Side-chain replacements in a minibinder against Helicobacter single-stranded DNA-binding protein

The target was the single-stranded DNA-binding protein of Helicobacter, or possibly one domain of it, from a family that coats and protects unwound DNA. The site lay mostly on β-strands, where Phe28, Val56, Phe58, Ile82 and Val105 formed a nonpolar surface among the polar side chains of Arg30, Glu80, Glu84, Gln103 and Lys107. Beside it were a loop carrying Glu15 and a short acidic helical stretch, Glu24 to Glu26.

Target sequence: MNIVTLCGYLGNHWENNVKAETKEEEWFARNTLAISKAWINKKGQRVEQTSWIPVVVFGKNAKTAVNYTTKGSGFLLSGELITEIYQVTDETTGEVKNKQSWQVVIKQFDLKASNNKKPMDTDEVQEEDKEKEIDIAYYDKNGNEIPQQTQPA

The starting binder had 63 residues, arranged as two helices joined by a loop.

Starting binder sequence: SDEEELRRAMRAMNAAMRRVDERARRAAKKNGKKDAHVEFTPEEREIFRRASRTMQRVMKRRQ

A model of the two together, with the target as the first chain:
Amino acid sequence: MNIVTLCGYLGNHWENNVKAETKEEEWFARNTLAISKAWINKKGQRVEQTSWIPVVVFGKNAKTAVNYTTKGSGFLLSGELITEIYQVTDETTGEVKNKQSWQVVIKQFDLKASNNKKPMDTDEVQEEDKEKEIDIAYYDKNGNEIPQQTQPA
Amino acid sequence: SDEEELRRAMRAMNAAMRRVDERARRAAKKNGKKDAHVEFTPEEREIFRRASRTMQRVMKRRQ
């Protein structure tokens, strides 16, 4: 069984090929989903962690997502987790390393949740604050993989 | 099998997307912007088309 259910906020604009000159059979859209958690650690300090989950959607669902949601939209989805192993070569040493990437392929999402846009517009500090707090995430808000050292919590 | 076809399609799509992301990052840095949009190449568009068709077909069967 491979089922993932996530609720969060879209991290970026959809990167997509949904255009007048393309057809449903070709359509895809990808984004990230921000899922944040905050707690008080053993030292009494407030800690916040945001996970940037790479997501992709295909077909008519891609058109719907692109047309009805945008960066910062609330987003409830279900889908499948897909993983891949690929190789990179360190240009300095010639060493070949295996890397793992992953994403959630969206099967369904809830448009009602997408109408709950978080009020994080440009009093703007809120968007900046989130980025400033995150240097240990596996992906950034744009979906770029960040190879960073995991810090103890 | 459908599983192998799906994984091959996603692997090809992801490899193409890594190239797109690299071009976009370089364009953004060159222009001093946070983000840059780049157009897909014809080859990338064909890869994305095939991946989307495969995914839609496989996901329908799993319903």

Nothing here was measured: the structures were predicted, and every effect on binding came from computed scoring of those structures. Each candidate was made from the baseline, meaning the best design up to that point, and was compared with it. Replacements were carried forward only when a candidate became the new baseline, and they always refer to binder positions.

Candidate 1. M59I replaced a methionine in the binder's second helix that had rested against the target's Val105 and Lys107. The candidate scored below the baseline. The complex could not be modelled with confidence, so there were no reliable new contacts to inspect. Isoleucine is as nonpolar as methionine, but it branches close to the backbone and has less reach, which may have suited this spot poorly.

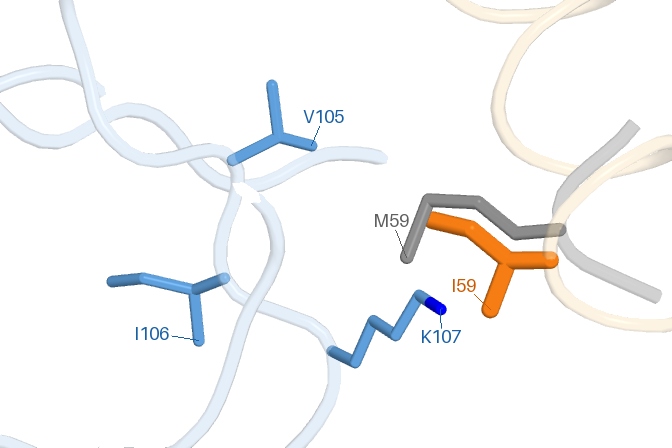
M59I near the target's Val105, Ile106 and Lys107, with the old side chain in gray, the new one in orange and target residues in blue. Throughout, dashed lines are the polar contacts of just the one model drawn; the text counts only contacts that most of the models share.

Candidate 2. M59W put a large aromatic ring in place of the same methionine, next to the target's Val105 and Lys107. Predicted affinity decreased sharply, and again no dependable binding arrangement emerged. Since both a branched and a bulky hydrophobic residue had lost ground, the position probably depended on the slim, flexible shape of methionine as well as its nonpolar character.

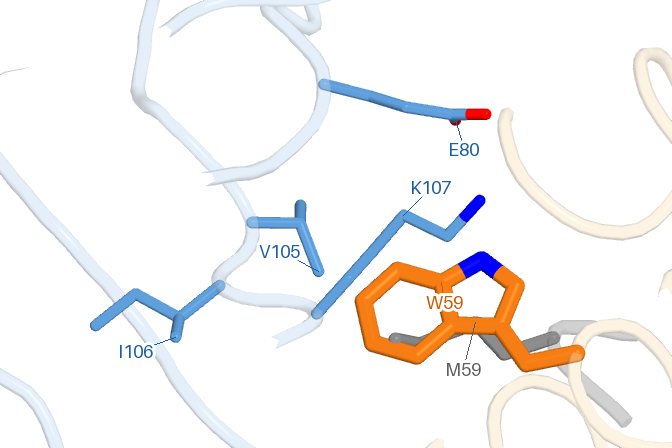
M59W with the target's Glu80, Val105, Ile106 and Lys107.

Candidate 3. F40Y+F48L changed two binder phenylalanines. Phe40, in the loop, had touched the target's Glu15 and Phe28, while Phe48, in the second helix, had touched Phe28. The pair scored far above the baseline and became the new one. Tyr40 stayed against Phe28 and now hydrogen-bonded to Glu15, and Leu48 also remained on Phe28. Elsewhere, binder Met17 lost contact with Phe28, and binder Glu39 lost a salt bridge to the target's Lys19. The tyrosine hydroxyl plausibly gave a partner to a carboxylate that had faced a bare ring, and the smaller leucine may have eased the fit. Neither replacement was tested alone, so the gain belonged to the pair.

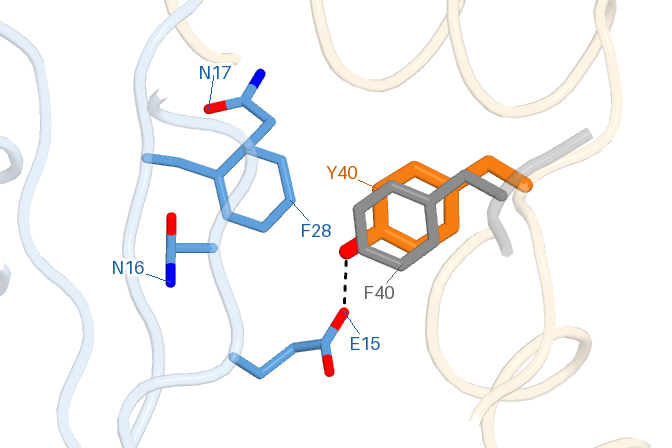
F40Y with the target's Glu15, Asn16, Asn17 and Phe28.

Candidate 4. L48Y returned an aromatic ring to the position where leucine had been lying on the target's Phe28. By the score this candidate was far inferior, and its placement on the target was uncertain. Phenylalanine had been accommodated here in the starting design, so a ring alone was an unlikely explanation. The hydroxyl may have added too much length, or brought a polar group into nonpolar surroundings.

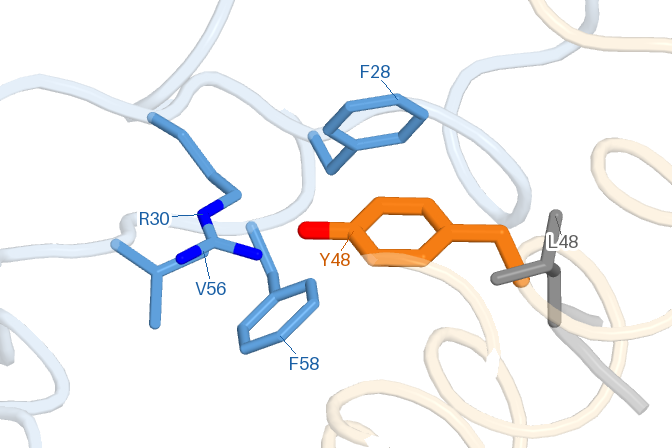
L48Y with the target's Phe28, Arg30, Val56 and Phe58.

Candidate 5. M10F altered a residue of the first helix that had reached across the target's Phe58, Ile82, Gln103 and Val105. A large decrease in predicted affinity followed. Phe10 kept Ile82 and Gln103, but lay toward Thr83 and Glu84 and no longer met Phe58 or Val105. Binder Met13 also came away from the target's Phe28. The rigid ring apparently could not follow the methionine's path, and so traded nonpolar partners for more polar ones.

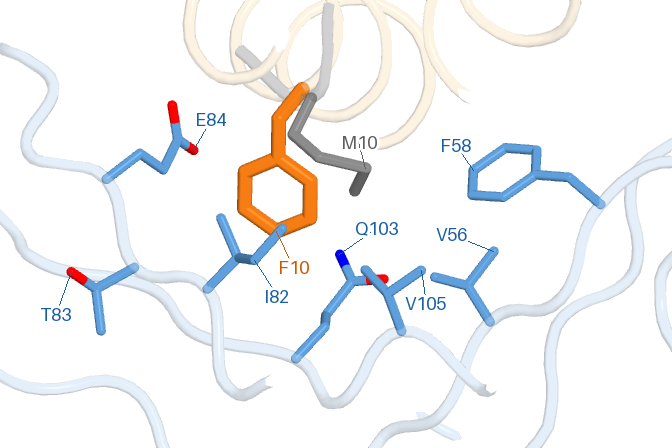
M10F among the target's Val56, Phe58, Ile82, Thr83, Glu84, Gln103 and Val105.

Candidate 6. L48H exchanged the leucine on the target's Phe28 for an imidazole ring. It scored far below the baseline and gave no trustworthy model of the complex. Histidine is smaller than phenylalanine, which made size alone a poor explanation. What it shared with tyrosine was a polar group, suggesting that position 48 needed a purely hydrocarbon side chain.

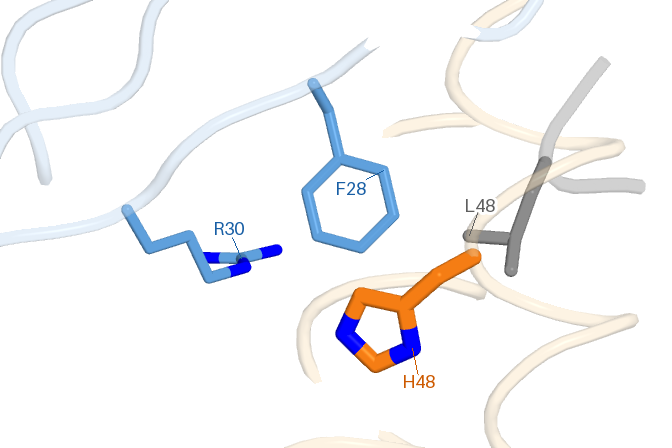
L48H beside the target's Phe28 and Arg30.

Candidate 7. N14H replaced an asparagine in the first helix that had been hydrogen-bonded to the target's Gln103. Predicted affinity decreased steeply, and the binder could not be placed with confidence. Histidine can also donate and accept hydrogen bonds, but its ring is bulkier and holds the polar atoms in different places. The short amide may have been needed to meet Gln103 at the proper distance.

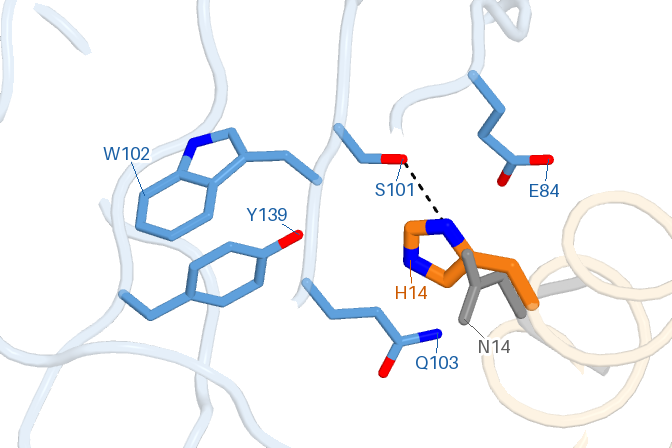
N14H with the target's Glu84, Ser101, Trp102, Gln103 and Tyr139.

Candidate 8. N14K+R53N changed that same partner of the target's Gln103 together with binder Arg53, which had lain against the target's Glu25 and shared a main-chain hydrogen bond with it. The combination was far inferior by the score and yielded no reliable complex. Lysine may have been too long for position 14, consistent with the histidine result, while asparagine removed a positive charge beside the acidic stretch and is a poorer helix former. Their effects could not be separated.

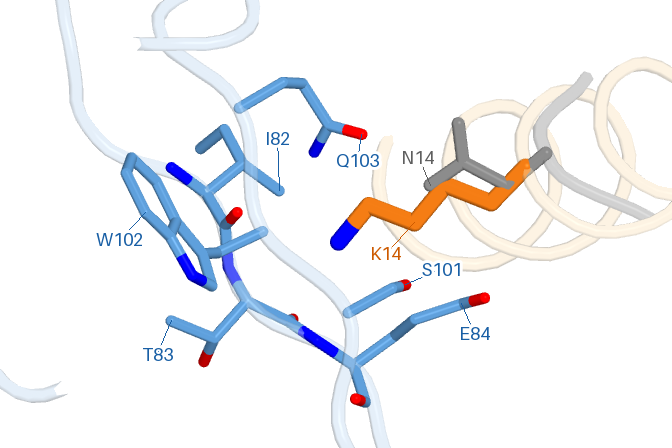
N14K, with the variant laid onto the earlier design's pose, near the target's Ile82, Glu84, Ser101 and Gln103.

Candidate 9. M17F replaced a first-helix methionine that, in the baseline, touched only the target's Arg30. Predicted affinity increased, and this candidate became the baseline. Phe17 lay against both Phe28 and Arg30, and the binder shifted on the target. Binder Tyr40 now leaned on Glu15, and binder Arg53 gained packing and a salt bridge with Glu26, although Met59 lost the target's Lys107. A flat ring suits both an aromatic neighbour and the face of an arginine, so it probably filled this space more fully than methionine had.

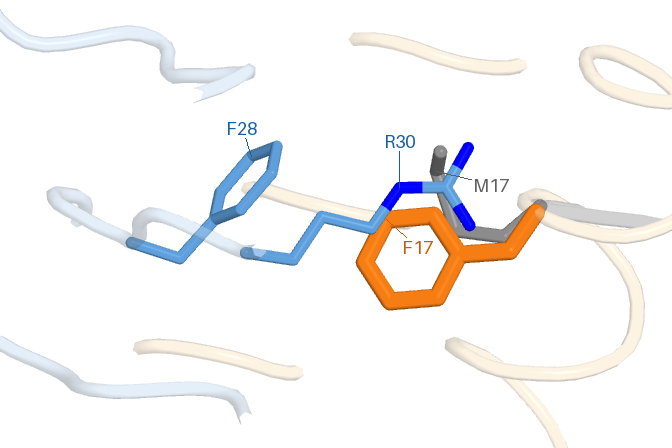
M17F with the target's Phe28 and Arg30, the old binder laid onto the new pose.

Candidate 10. R11Q+R18I removed two arginines from the first helix. Arg11 had rested on the target's Glu84, and Arg18 had formed a salt bridge with Glu84 while lying against Tyr86. The candidate scored below the baseline. Gln11 stayed on Glu84 and hydrogen-bonded to it, and Ile18 kept Tyr86, but the salt bridge was gone. The binder also moved, and its Met13 left the target's Phe28. Losing positive charge around Glu84 was a reasonable explanation, though this candidate could not apportion the cost.

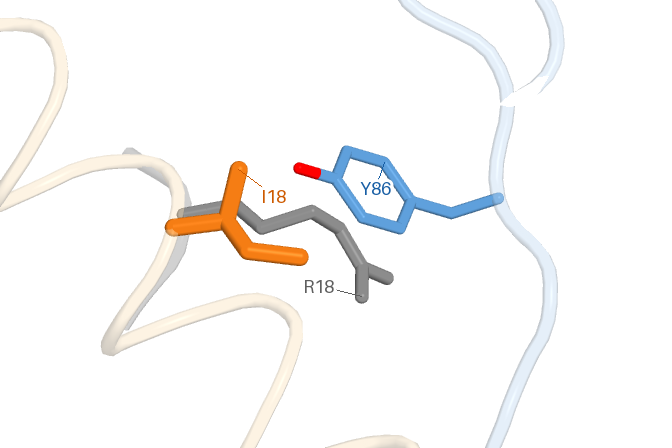
R18I next to the target's Tyr86, the old binder laid onto the new pose.

Candidate 11. R25N changed an arginine in the first helix that had only grazed the target's Gln148. Predicted affinity was essentially unchanged, and the baseline stood. Asn25 made no persistent contact with the target. Although the modelled pose shifted, this peripheral side chain seemed to contribute little either way.

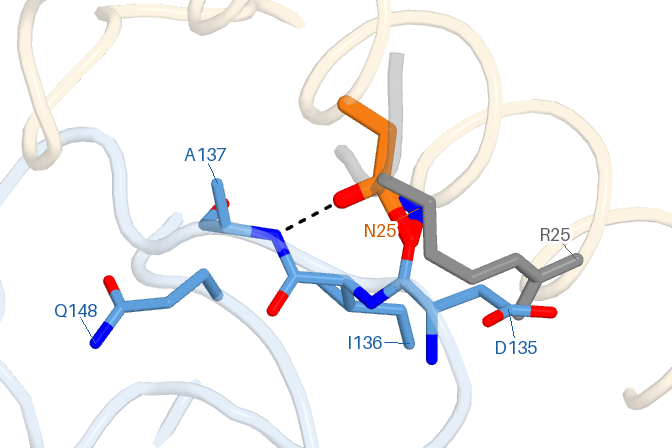
R25N with the target's Asp135, Ile136, Ala137 and Gln148.

Candidate 12. S52N+M55E altered two residues of the second helix. Ser52 had hydrogen-bonded to the target's main chain at Glu26 and Trp27 and touched Glu26 and Phe58, and Met55 had lain on Phe58. The pair scored far below the baseline. In a shifted pose, Asn52 bonded to the main chain of Glu25 and Trp27, while Glu55 sat against Phe58 and Val105. Binder Met59 regained Lys107, but Met10 lost Gln103, Met13 lost Phe28, and Arg53 lost its main-chain bond to Glu25. A carboxylate on a nonpolar surface was probably costly, and the larger asparagine may have displaced the helix, but neither was tested separately.

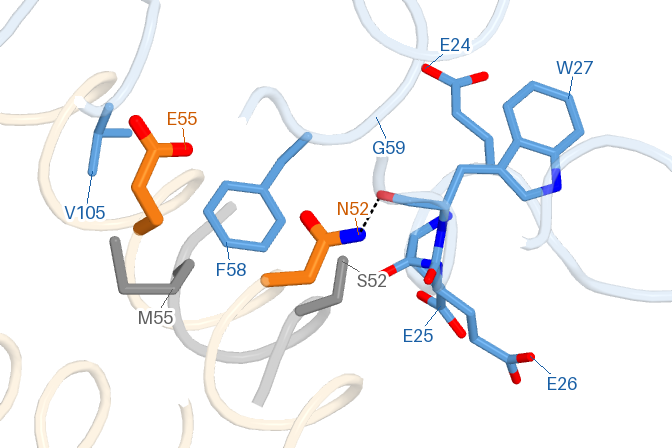
S52N+M55E with the target's Glu24 to Trp27, Phe58, Gly59 and Val105.

Candidate 13. A27L enlarged an alanine in the binder's first helix that had made no lasting contact with the target. The candidate was superior by the score and became the baseline. Leu27 had no steady target partner either, so the interface contacts did not explain the gain. Better packing within the binder was one possibility, but only a conjecture.

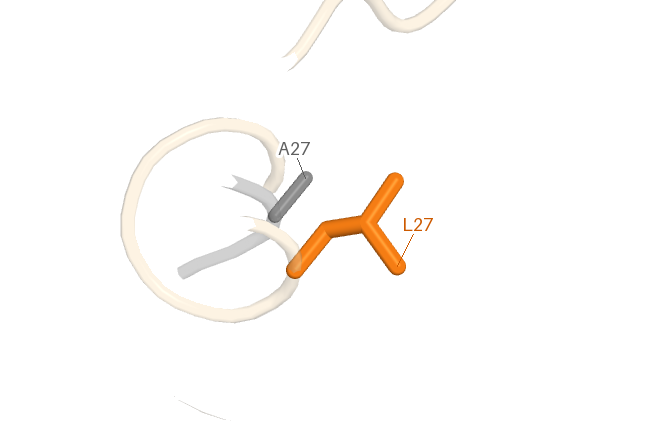
A27L, with no target residue close enough to be drawn.

Candidate 14. S52V+Q56K replaced two binder residues that had hydrogen-bonded to the target's main chain, Ser52 at Glu26 and Trp27, and Gln56 at Glu24, Glu25 and Trp27. Both had also touched Phe58, along with Glu26 and Glu25 respectively. Predicted affinity decreased. Val52 lay against Glu26, Phe28 and Phe58, and Lys56 against Phe58 and Gly59, but neither made hydrogen bonds to the main chain. Binder Met59 gained Phe58, while Met10 lost Gln103 and Met13 lost Phe28. The new packing apparently did not compensate for the lost bonds, and the lysine found no salt bridge despite the nearby glutamates.

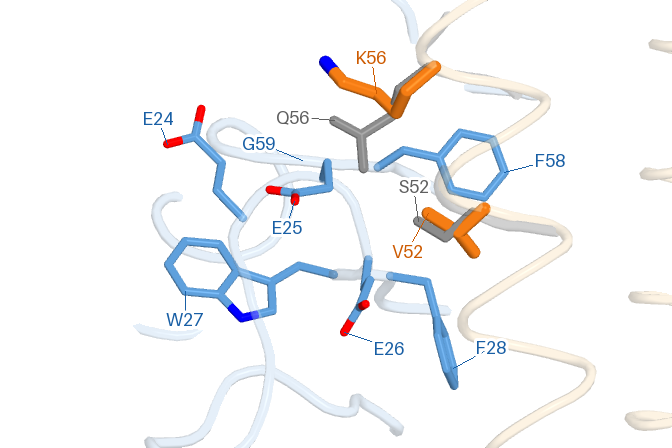
S52V+Q56K with the target's Glu24 to Phe28, Phe58 and Gly59.

Candidate 15. M13I changed the first-helix methionine that had spanned the target's Phe28 and Phe58. By the score it was inferior to the baseline. Ile13 reached only Phe58. Binder Met10, Gln56 and Met59 picked up Val105, Gly59 and Lys107 respectively, but Gln56 lost its bond to the main chain of Trp27. The shorter, branched side chain was probably unable to bridge the two rings.

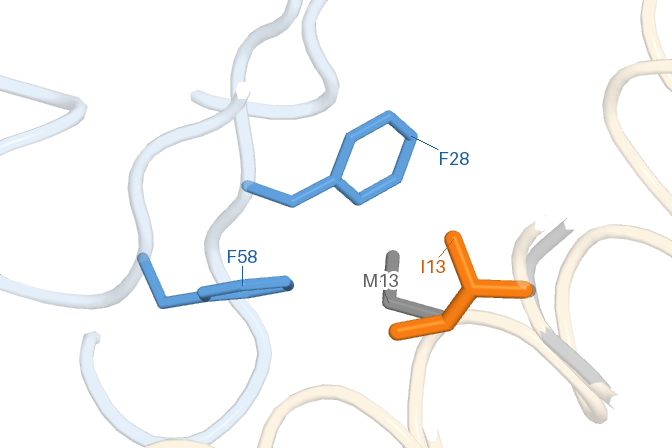
M13I with the target's Phe28 and Phe58.

Candidate 16. R11H put histidine in place of the binder arginine resting on the target's Glu84. It scored about level with the baseline and was not kept. His11 hydrogen-bonded to Glu84, and binder Asn14 gained packing against the same residue, with no net benefit. This tolerance hinted that the loss in candidate 10 had owed more to position 18, although glutamine at position 11 was never tried alone.

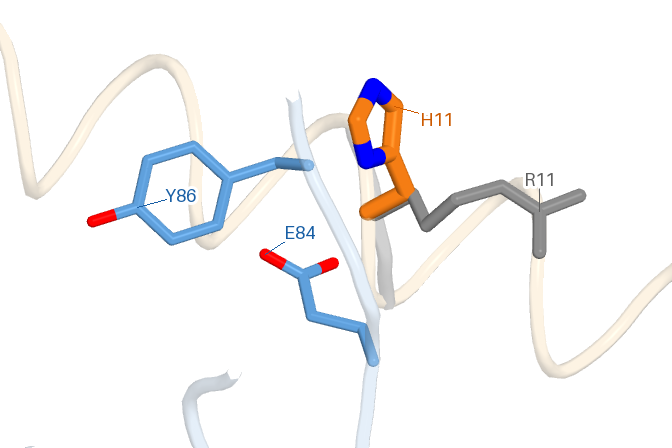
R11H near the target's Glu84 and Tyr86.

Candidate 17. R49I replaced an arginine in the second helix that had lain against the target's Glu26. There was no appreciable change in predicted affinity, so the baseline remained. Ile49 kept the contact with Glu26, and binder Met10 picked up Phe58. The arginine had formed no salt bridge there, which may explain why its charge was dispensable.

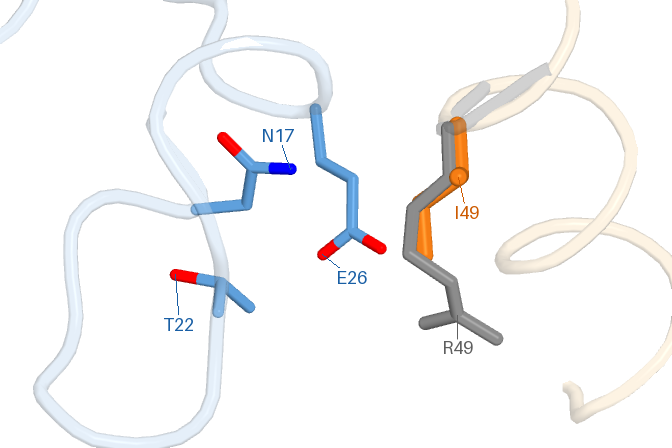
R49I with the target's Asn17, Thr22 and Glu26.

Candidate 18. R11K exchanged the arginine on the target's Glu84 for another basic residue. By the score the two designs were equivalent, and the baseline was retained. Lys11 rested on Glu84 much as arginine had. Together with the histidine result, this suggested an edge position that accepted several polar side chains.

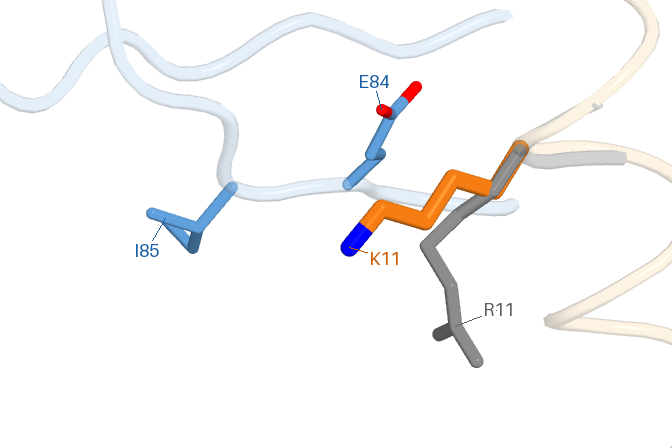
R11K next to the target's Glu84 and Ile85.

The best design was candidate 13, which carried M17F+A27L+F40Y+F48L. It scored far above the starting design, and its interface was predicted with confidence.

Final binder sequence: SDEEELRRAMRAMNAAFRRVDERARRLAKKNGKKDAHVEYTPEEREILRRASRTMQRVMKRRQ

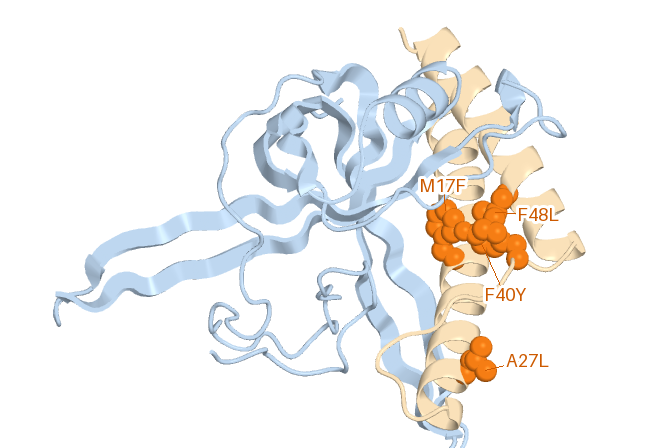
The whole final complex, with the target in pale blue, the binder in pale orange and the side chains that differ from the start as orange spheres.

For this target, the predictions favored a nonpolar core shaped closely to the strand surface. Unbranched methionines suited binder positions 10, 13 and 59, respectively meeting the target's Ile82, the Phe28 and Phe58 pair, and Val105, with Met55 also covering Phe58 and Val105. Around Phe28, they favored phenylalanine at position 17, which also met Arg30, and the combination of leucine at 48 with a tyrosine at 40 that bonded to Glu15. Leucine at 27 helped for reasons the contacts did not reveal.

Around that core, the predictions favored a compact asparagine at binder position 14 for the target's Gln103 and Glu84. On the less direct evidence of paired replacements, they also favored Ser52 and Gln56 for the main chain from Glu24 to Trp27, and Arg18 for Glu84. Positions 11, 25 and 49 tolerated the single replacements tried. The choices to avoid were polar rings at 48, aromatic rings at 10 and 59, isoleucine at 13 and 59, larger side chains at 14 and, probably, an acid at 55.